# A helical minibinder against Rhizobium peptidyl-tRNA hydrolase

Target, peptidyl-tRNA hydrolase from Rhizobium sp. MHM7A: MTRHPPSDIKMTIALIDSAALPQDLLDALDVIKRYIDPAVLSDGAIDGFKHRVPDPAVPEKKMWVLVRTDIKMPIEKGMPQAGHGVLVSWLRGLFQNPVVALGYLNEAQPKISVRIKKESDLHKAYRLCQEANLPSVIIKDAARTWFPEPTYTVVCVGPCLRSDLPKFVKDLQLLVTEKPKAAEAEADEKGGN

Starting binder, 63 residues: MKMTEQETIEVKMFLSIAALRAFKKSIDDGFDEEIYEELVEDAKKFFEDNGYGEAFEEAMKEK

Structure prediction before any mutation:
Amino acid sequence: MTRHPPSDIKMTIALIDSAALPQDLLDALDVIKRYIDPAVLSDGAIDGFKHRVPDPAVPEKKMWVLVRTDIKMPIEKGMPQAGHGVLVSWLRGLFQNPVVALGYLNEAQPKISVRIKKESDLHKAYRLCQEANLPSVIIKDAARTWFPEPTYTVVCVGPCLRSDLPKFVKDLQLLVTEKPKAAEAEADEKGGN
Amino acid sequence: MKMTEQETIEVKMFLSIAALRAFKKSIDDGFDEEIYEELVEDAKKFFEDNGYGEAFEEAMKEK
């Protein structure tokens, strides 16, 4: 079954205010169309990803979202923070390696949420990613509504291969919902001799 | 996917402008203005280094 591309032009126009761009930048749109699968930009993008069969010989590029769990950050704050991190990190990746950044857009765009238990570890993870020359960003909330002072909340890294991550980042635990796991976390501590 | 050097420049130019416009709108919703300014300077240097400084200034104008 071939993809249904009738929204390609509409999707492209919706992403661009073409009336405000110089002709050289409008010409670049034709280049982008050659490298971005239009199905990725359509309203049915999720369905397009469901029909893709990964090539096991091509390592998958991912992004990692490192979320502080030692601060009581509500989901309505944390989700925008992660969104900021993903977009900034992706743009930094575009400047470093546009083939990887564009390739990520043509994939399922996998994002792995991991937890960081203290601020110093968040800064350490960011420093290690920068030292590894990986696209990355550390996000600071400006303390407008939730936090009493500016607070570092998230680090995002990628798109990149998992094998490119510093070991410290690669070994971080997945972000999990606390409530069903509170009893298991206590049991793990007691049994983790 | 193999891109020529010129195609790489063009992709970086177009997508960076699109992203910067989106980030600028996000500042009112709490996006870090310092990060925005860093990204603008990085893009500006890239455009200028490749001979597109005037195109950058024009693309960053409102309207």

The site is largely helical. It includes the target's Leu25 to Tyr35, a mostly hydrophobic stretch from His84 to Leu102, and a polar edge around Lys140 and Arg144. The binder lays its first helix across this surface, with the second and third helices on the flanks. All structures and binding outcomes here come from prediction, not measurement. Each step edits the best design so far and is judged against it.

## Contacts of the first and second helices

The first step is Glu7Gln. In the binder's first helix, Glu7 rests against the target's Val31 and Tyr35, forms a salt bridge with Arg34 and hydrogen-bonds to Tyr35. The edit is expected to weaken binding greatly and is dropped. The variant has no reliably modelled binding mode. Glutamine keeps the size of glutamate but loses its charge, which suggests that the pairing with Arg34 matters.

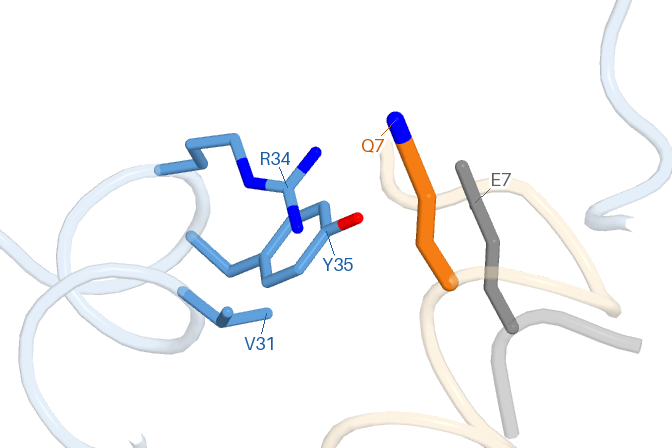
Glu7Gln beside the target's Val31, Arg34 and Tyr35, with the old side chain gray, the new one orange and target residues blue. Only one of the repeated predictions is pictured each time, with dashes for its possible hydrogen bonds; the text follows the consensus of the predictions, so the two can differ.

Next comes Thr8Ile/Asp28Ser. The binder's Thr8 touches the target's Pro98, while Asp28, in the loop after helix 1, hydrogen-bonds through its backbone to the target's Arg144. The predicted effect is a large loss of binding, and neither edit is kept. Again the binder cannot be placed with confidence, so there are no new contacts to read, and either edit could be responsible.

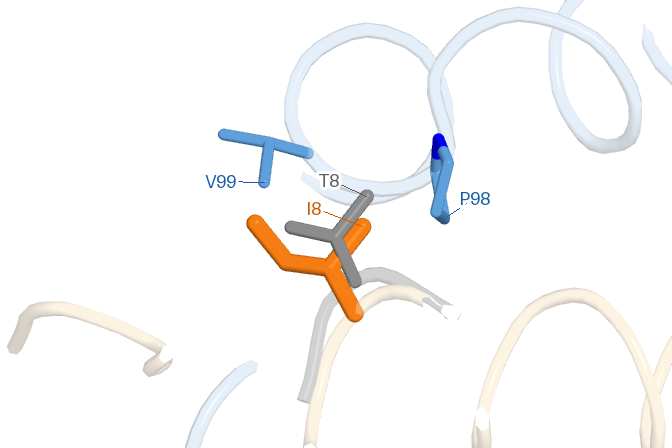
Thr8Ile with the target's Pro98 and Val99.

Glu38Asp shortens a side chain in the binder's second helix that forms a salt bridge with the target's Arg92. This variant is modelled as binding about equally well and is not adopted. Asp38 only grazes Arg92, and the binder's Arg21 loses its hydrogen bond to the backbone of the target's Ala20. Neither interaction seems essential, so a salt bridge in a model need not be an important one.

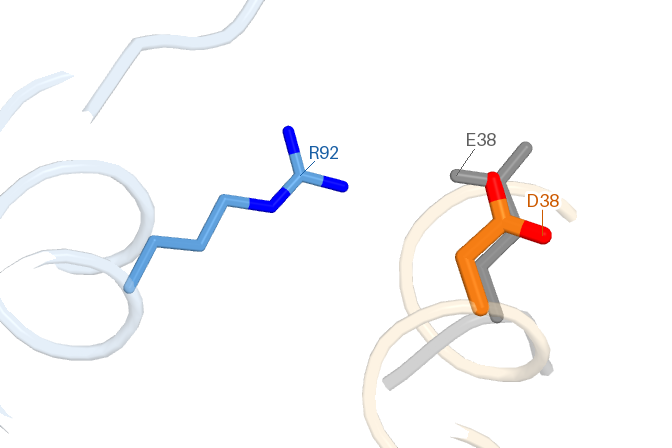
Glu38Asp with the target's Arg92.

## Across the target's His84, Trp90 and Tyr35

In Lys25Met/Phe31Ala, the binder's Lys25, in helix 1, has no consistent target contact, and its loop residue Phe31 lies against the target's His84 and Val88. The prediction is better binding, and both edits are carried forward. Met25 also makes no regular contact, and Ala31 touches only His84. The binder's Phe23 now reaches His84, while its Arg21 loses the bond to the target's Ala20. Removing one ring may let another settle in, but the gain cannot be assigned to either edit alone.

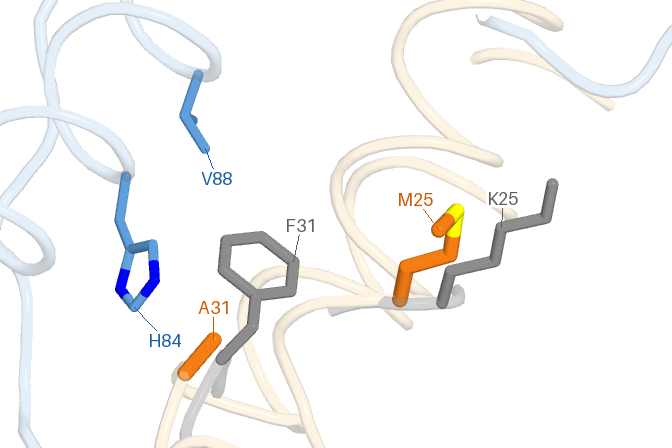
Phe31Ala and Lys25Met, shown with the target's His84 and Val88.

Leu15Phe changes a helix 1 residue that sits against the target's Ile32, Trp90 and Leu94. It is expected to improve binding greatly and joins the best design so far. Phe15 keeps those partners and extends to Ile36. The binder's Val11 and Lys12 gain the target's Leu94, and its Ala19 gains Leu87, while its Phe14, Ser16 and Leu39 lose Leu25, Phe95 and Leu91, respectively. The larger ring probably fills this hydrophobic pocket more completely and reseats the helix a little.

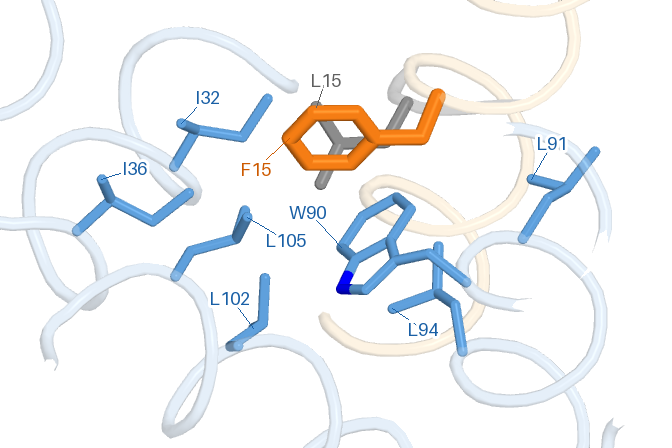
Leu15Phe among the target's Ile32, Ile36, Trp90, Leu91, Leu94, Leu102 and Leu105.

Farther along helix 1, Phe23Ile replaces the ring that now contacts the target's His84 and Val88. Predicted binding is comparable, and Phe23 stays. Ile23 keeps Val88 and trades His84 for Leu87, while the binder's Asp32 gains a backbone hydrogen bond with the target's Lys140. In this design, a smaller branched hydrophobe appears to serve as well.

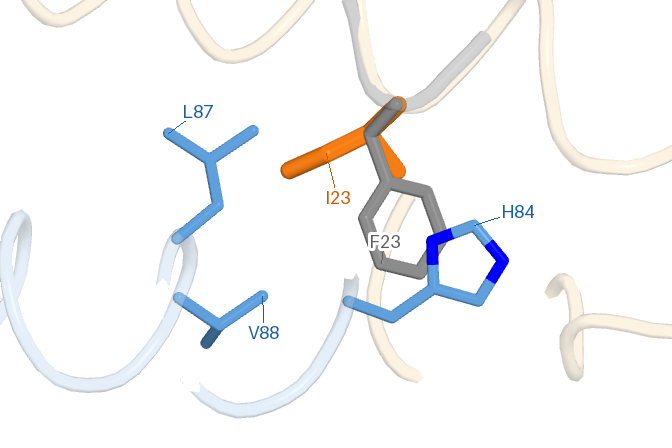
Phe23Ile with the target's His84, Leu87 and Val88.

Glu7Met returns to the binder glutamate that engages the target's Val31, Arg34 and Tyr35. The variant is modelled as a far weaker binder and is discarded. Methionine retains only the Val31 contact. Since neither a neutral amide nor a hydrophobic chain can stand in, the carboxylate is probably what this spot requires.

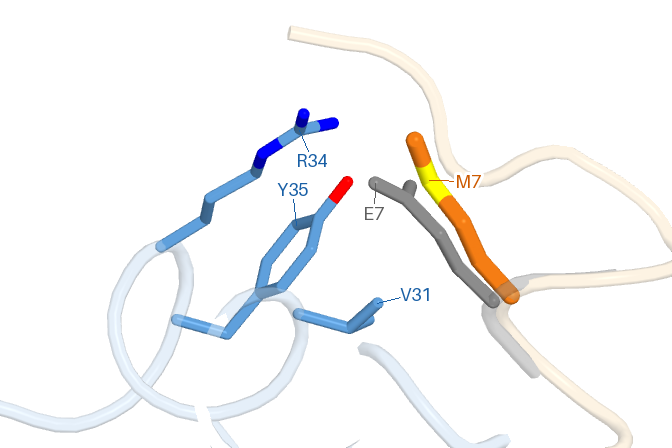
Glu7Met with the target's Val31, Arg34 and Tyr35.

Ser26Asp alters a residue near the end of the binder's first helix that just brushes the target's His84. Binding is predicted to be better, and the edit is kept. Asp26 lies against His84 and hydrogen-bonds to it, and the binder's Asp32 bonds to the backbone of the target's Lys140. The binder's Phe15 loses Ile36, and its Ala31 loses His84. A carboxylate reaches farther than a serine hydroxyl and is a good acceptor for histidine, which plausibly explains the gain.

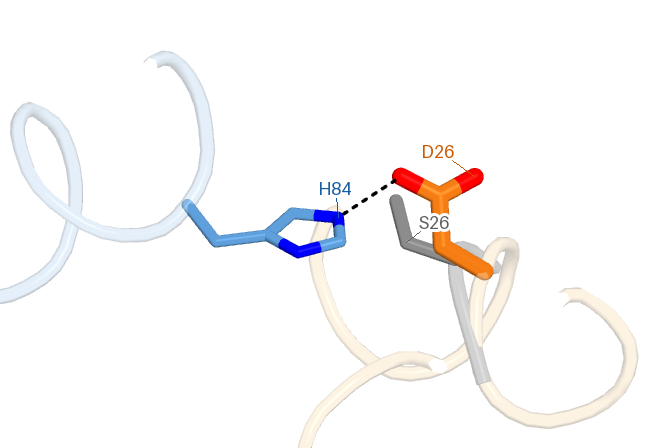
Ser26Asp with the target's His84.

## The edges of the site

Arg21Ala/Ala55Thr spans two binder helices. Arg21, in the first, skims the target's loop from Ile16 to Leu21, and Ala55, in the third, touches its Pro22. The pair is expected to leave binding as it is and is not retained. Ala21 meets the target's Leu15, while Thr55 keeps Pro22 and adds a hydrogen bond to Asp24. The binder's Met1, Val11 and Asp29 also pick up the target's Leu102, Ile32 and Lys77, respectively. These additions may be worth little, or the edits may offset each other.

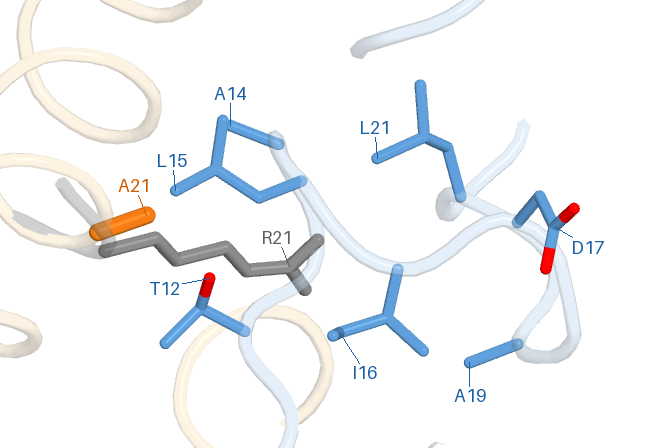
Arg21Ala with the target's Thr12, Ala14, Leu15, Ile16, Asp17, Ala19 and Leu21.

Glu62Leu changes a residue in the binder's tail that has no regular partner on the target. The computed binding is about the same, so Glu62 remains. Leu62 reaches the target's Ala20 and Leu21, and the binder's Asp29 backbone bonds to Lys77, but its Ala55 loses Pro22. A contact made by a potentially mobile tail may simply be worth little.

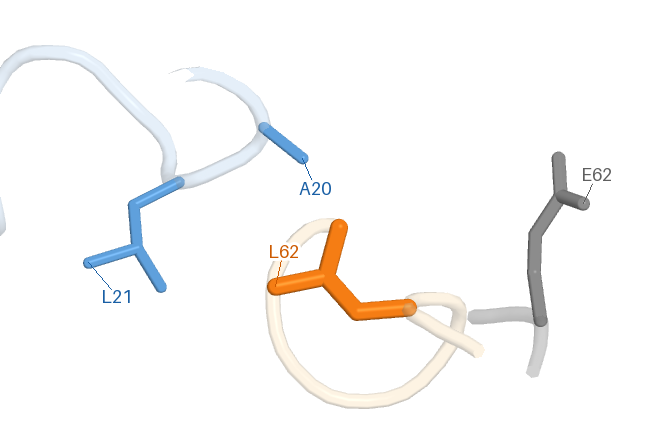
Glu62Leu with the target's Ala20 and Leu21.

In Ala22Leu/Gly30Trp, the binder's Ala22, in helix 1, is marginally in contact with the target's Leu87, and its loop residue Gly30 shares a backbone hydrogen bond with the target's Ala142. The variant is modelled as a weaker binder and is set aside. Leu22 still only grazes Leu87. Trp30 lies against the target's Lys77, Pro80 and Asp141, and its backbone bonds to Gln81 instead of Ala142. The binder's Phe15 regains Ile36. The loop may need the flexibility of glycine, although crowding by Leu22 cannot be excluded.

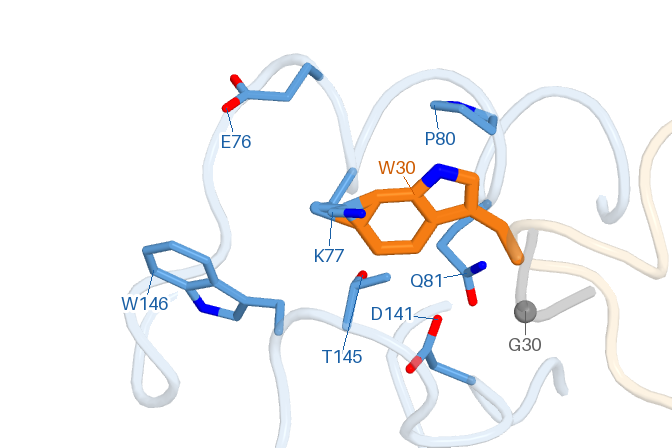
Gly30Trp with the target's Glu76, Lys77, Pro80, Gln81, Asp141, Thr145 and Trp146.

## Along the first helix

Glu10Met/Ile27Leu edits the binder's Glu10, which touches the target's Ala28 and Val31, and its Ile27, which is at the limit of contact with Arg144. No real difference in binding is predicted, and neither edit is adopted. Met10 keeps both partners and adds the target's Asp27, while Leu27 has no lasting contact. Position 10 seems to offer mainly the carbon portion of its side chain, which either residue can supply.

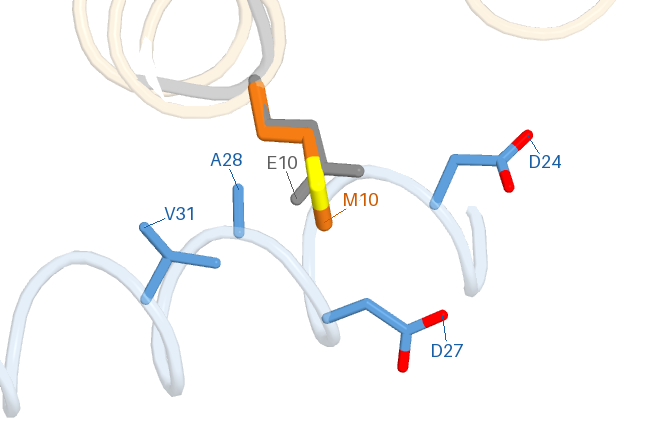
Glu10Met with the target's Asp24, Asp27, Ala28 and Val31.

Val11Ile enlarges a binder residue set among the target's Val31, Leu94 and Leu102. It is expected to leave binding unchanged, and valine stays. Ile11 has the same partners, and the binder's Phe15 again reaches the target's Ile36. There is apparently room for the extra carbon but no reward for it.

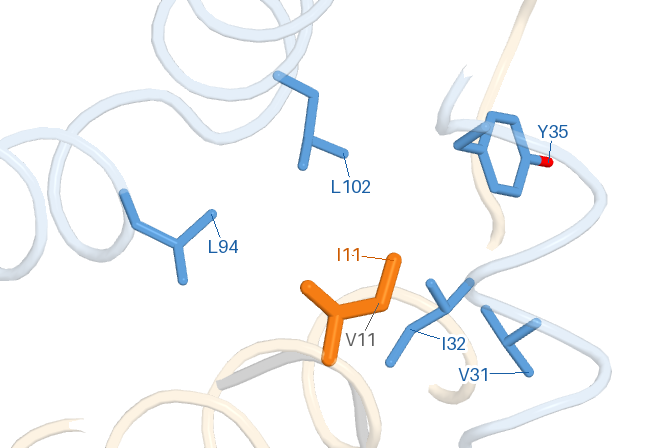
Val11Ile with the target's Val31, Ile32, Tyr35, Leu94 and Leu102.

Phe23Ile is now made in the design carrying Asp26, where the binder's Phe23 contacts the target's His84, Leu87 and Val88. Predicted binding is greatly reduced, and the edit is dropped. The binder shifts on the target, leaving Ile23 with just a glancing contact to Ile13. The binder's Met3, Val11 and Ala19 lose Leu102, Val31 and Leu87, respectively, while its Met3, Met13 and Phe14 gain Pro98, Asp24 and Leu25. Only Ser26Asp separates this from the earlier, neutral result. The ring may help hold the arrangement in which Asp26 meets His84, though the contacts do not establish this.

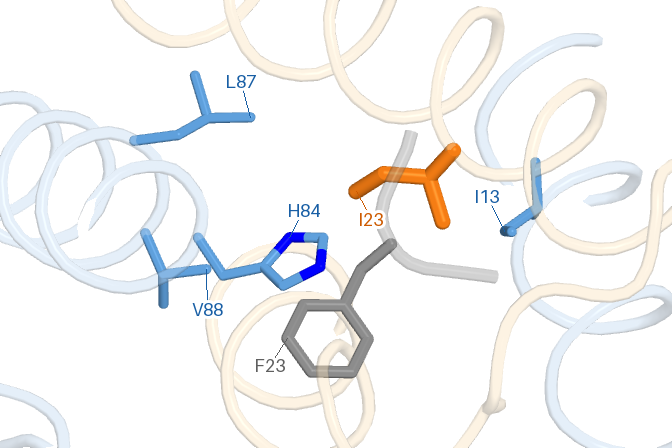
Phe23Ile with the target's Ile13, His84, Leu87 and Val88.

Glu10Met/Val11Ile combines edits at neighbouring binder positions, with Glu10 against the target's Ala28 and Val31, and Val11 against Val31, Leu94 and Leu102. The variant is modelled as an equivalent binder and is not kept. Met10 adds the target's Asp27, Ile11 keeps its partners, and the binder's Met3 and Phe15 gain Pro98 and Ile36, respectively. This patch is probably well enough covered already.

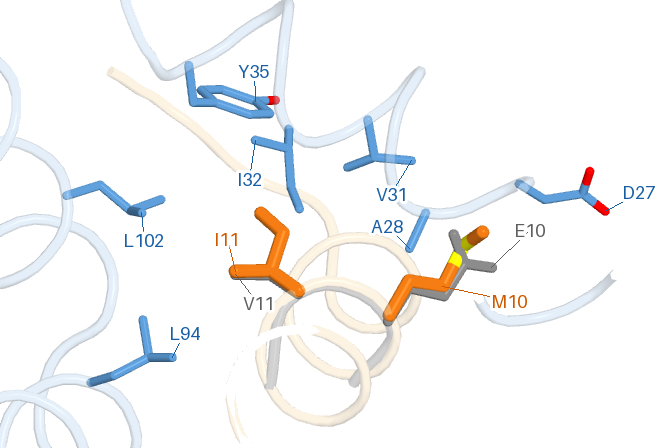
Val11Ile and Glu10Met with the target's Asp27, Ala28, Val31, Ile32, Tyr35, Leu94 and Leu102.

## The whole interface

The best design overall carries Leu15Phe/Lys25Met/Ser26Asp/Phe31Ala. It is predicted to bind far better than the starting design, with a confidently modelled interface.

Final binder: MKMTEQETIEVKMFFSIAALRAFKMDIDDGADEEIYEELVEDAKKFFEDNGYGEAFEEAMKEK

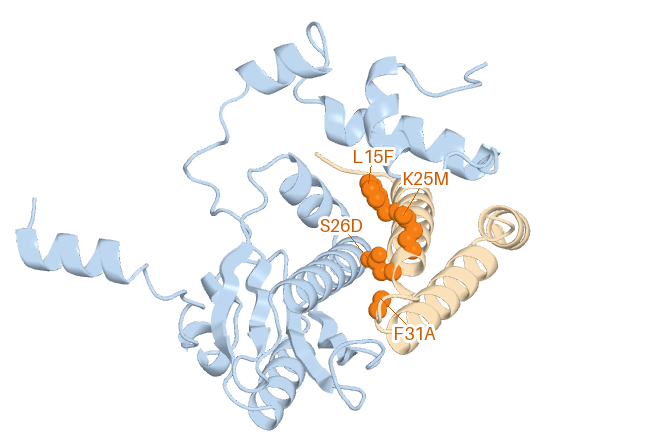
The final complex, with the target pale blue, the binder pale orange and the side chains that differ from the start as orange spheres.

The predictions favor a hydrophobic face on helix 1 with an acidic residue toward each end. On the binder, they favor phenylalanine at 15 against the target's Ile32, Trp90 and Leu94, glutamate at 7 for Arg34 and Tyr35, and aspartate at 26 for His84. With Asp26 present, position 23 should keep its ring against His84, Leu87 and Val88. Valine or isoleucine suits position 11, and Met25 and Ala31 are supported as a pair.

The changes to avoid are neutral replacements for the binder's Glu7, along with Thr8Ile/Asp28Ser and the bulky Ala22Leu/Gly30Trp, whose individual edits remain untested. Binder positions 10, 21, 27, 38, 55 and 62 tolerate the changes tried, but extra contacts around these edges bring no predicted gain.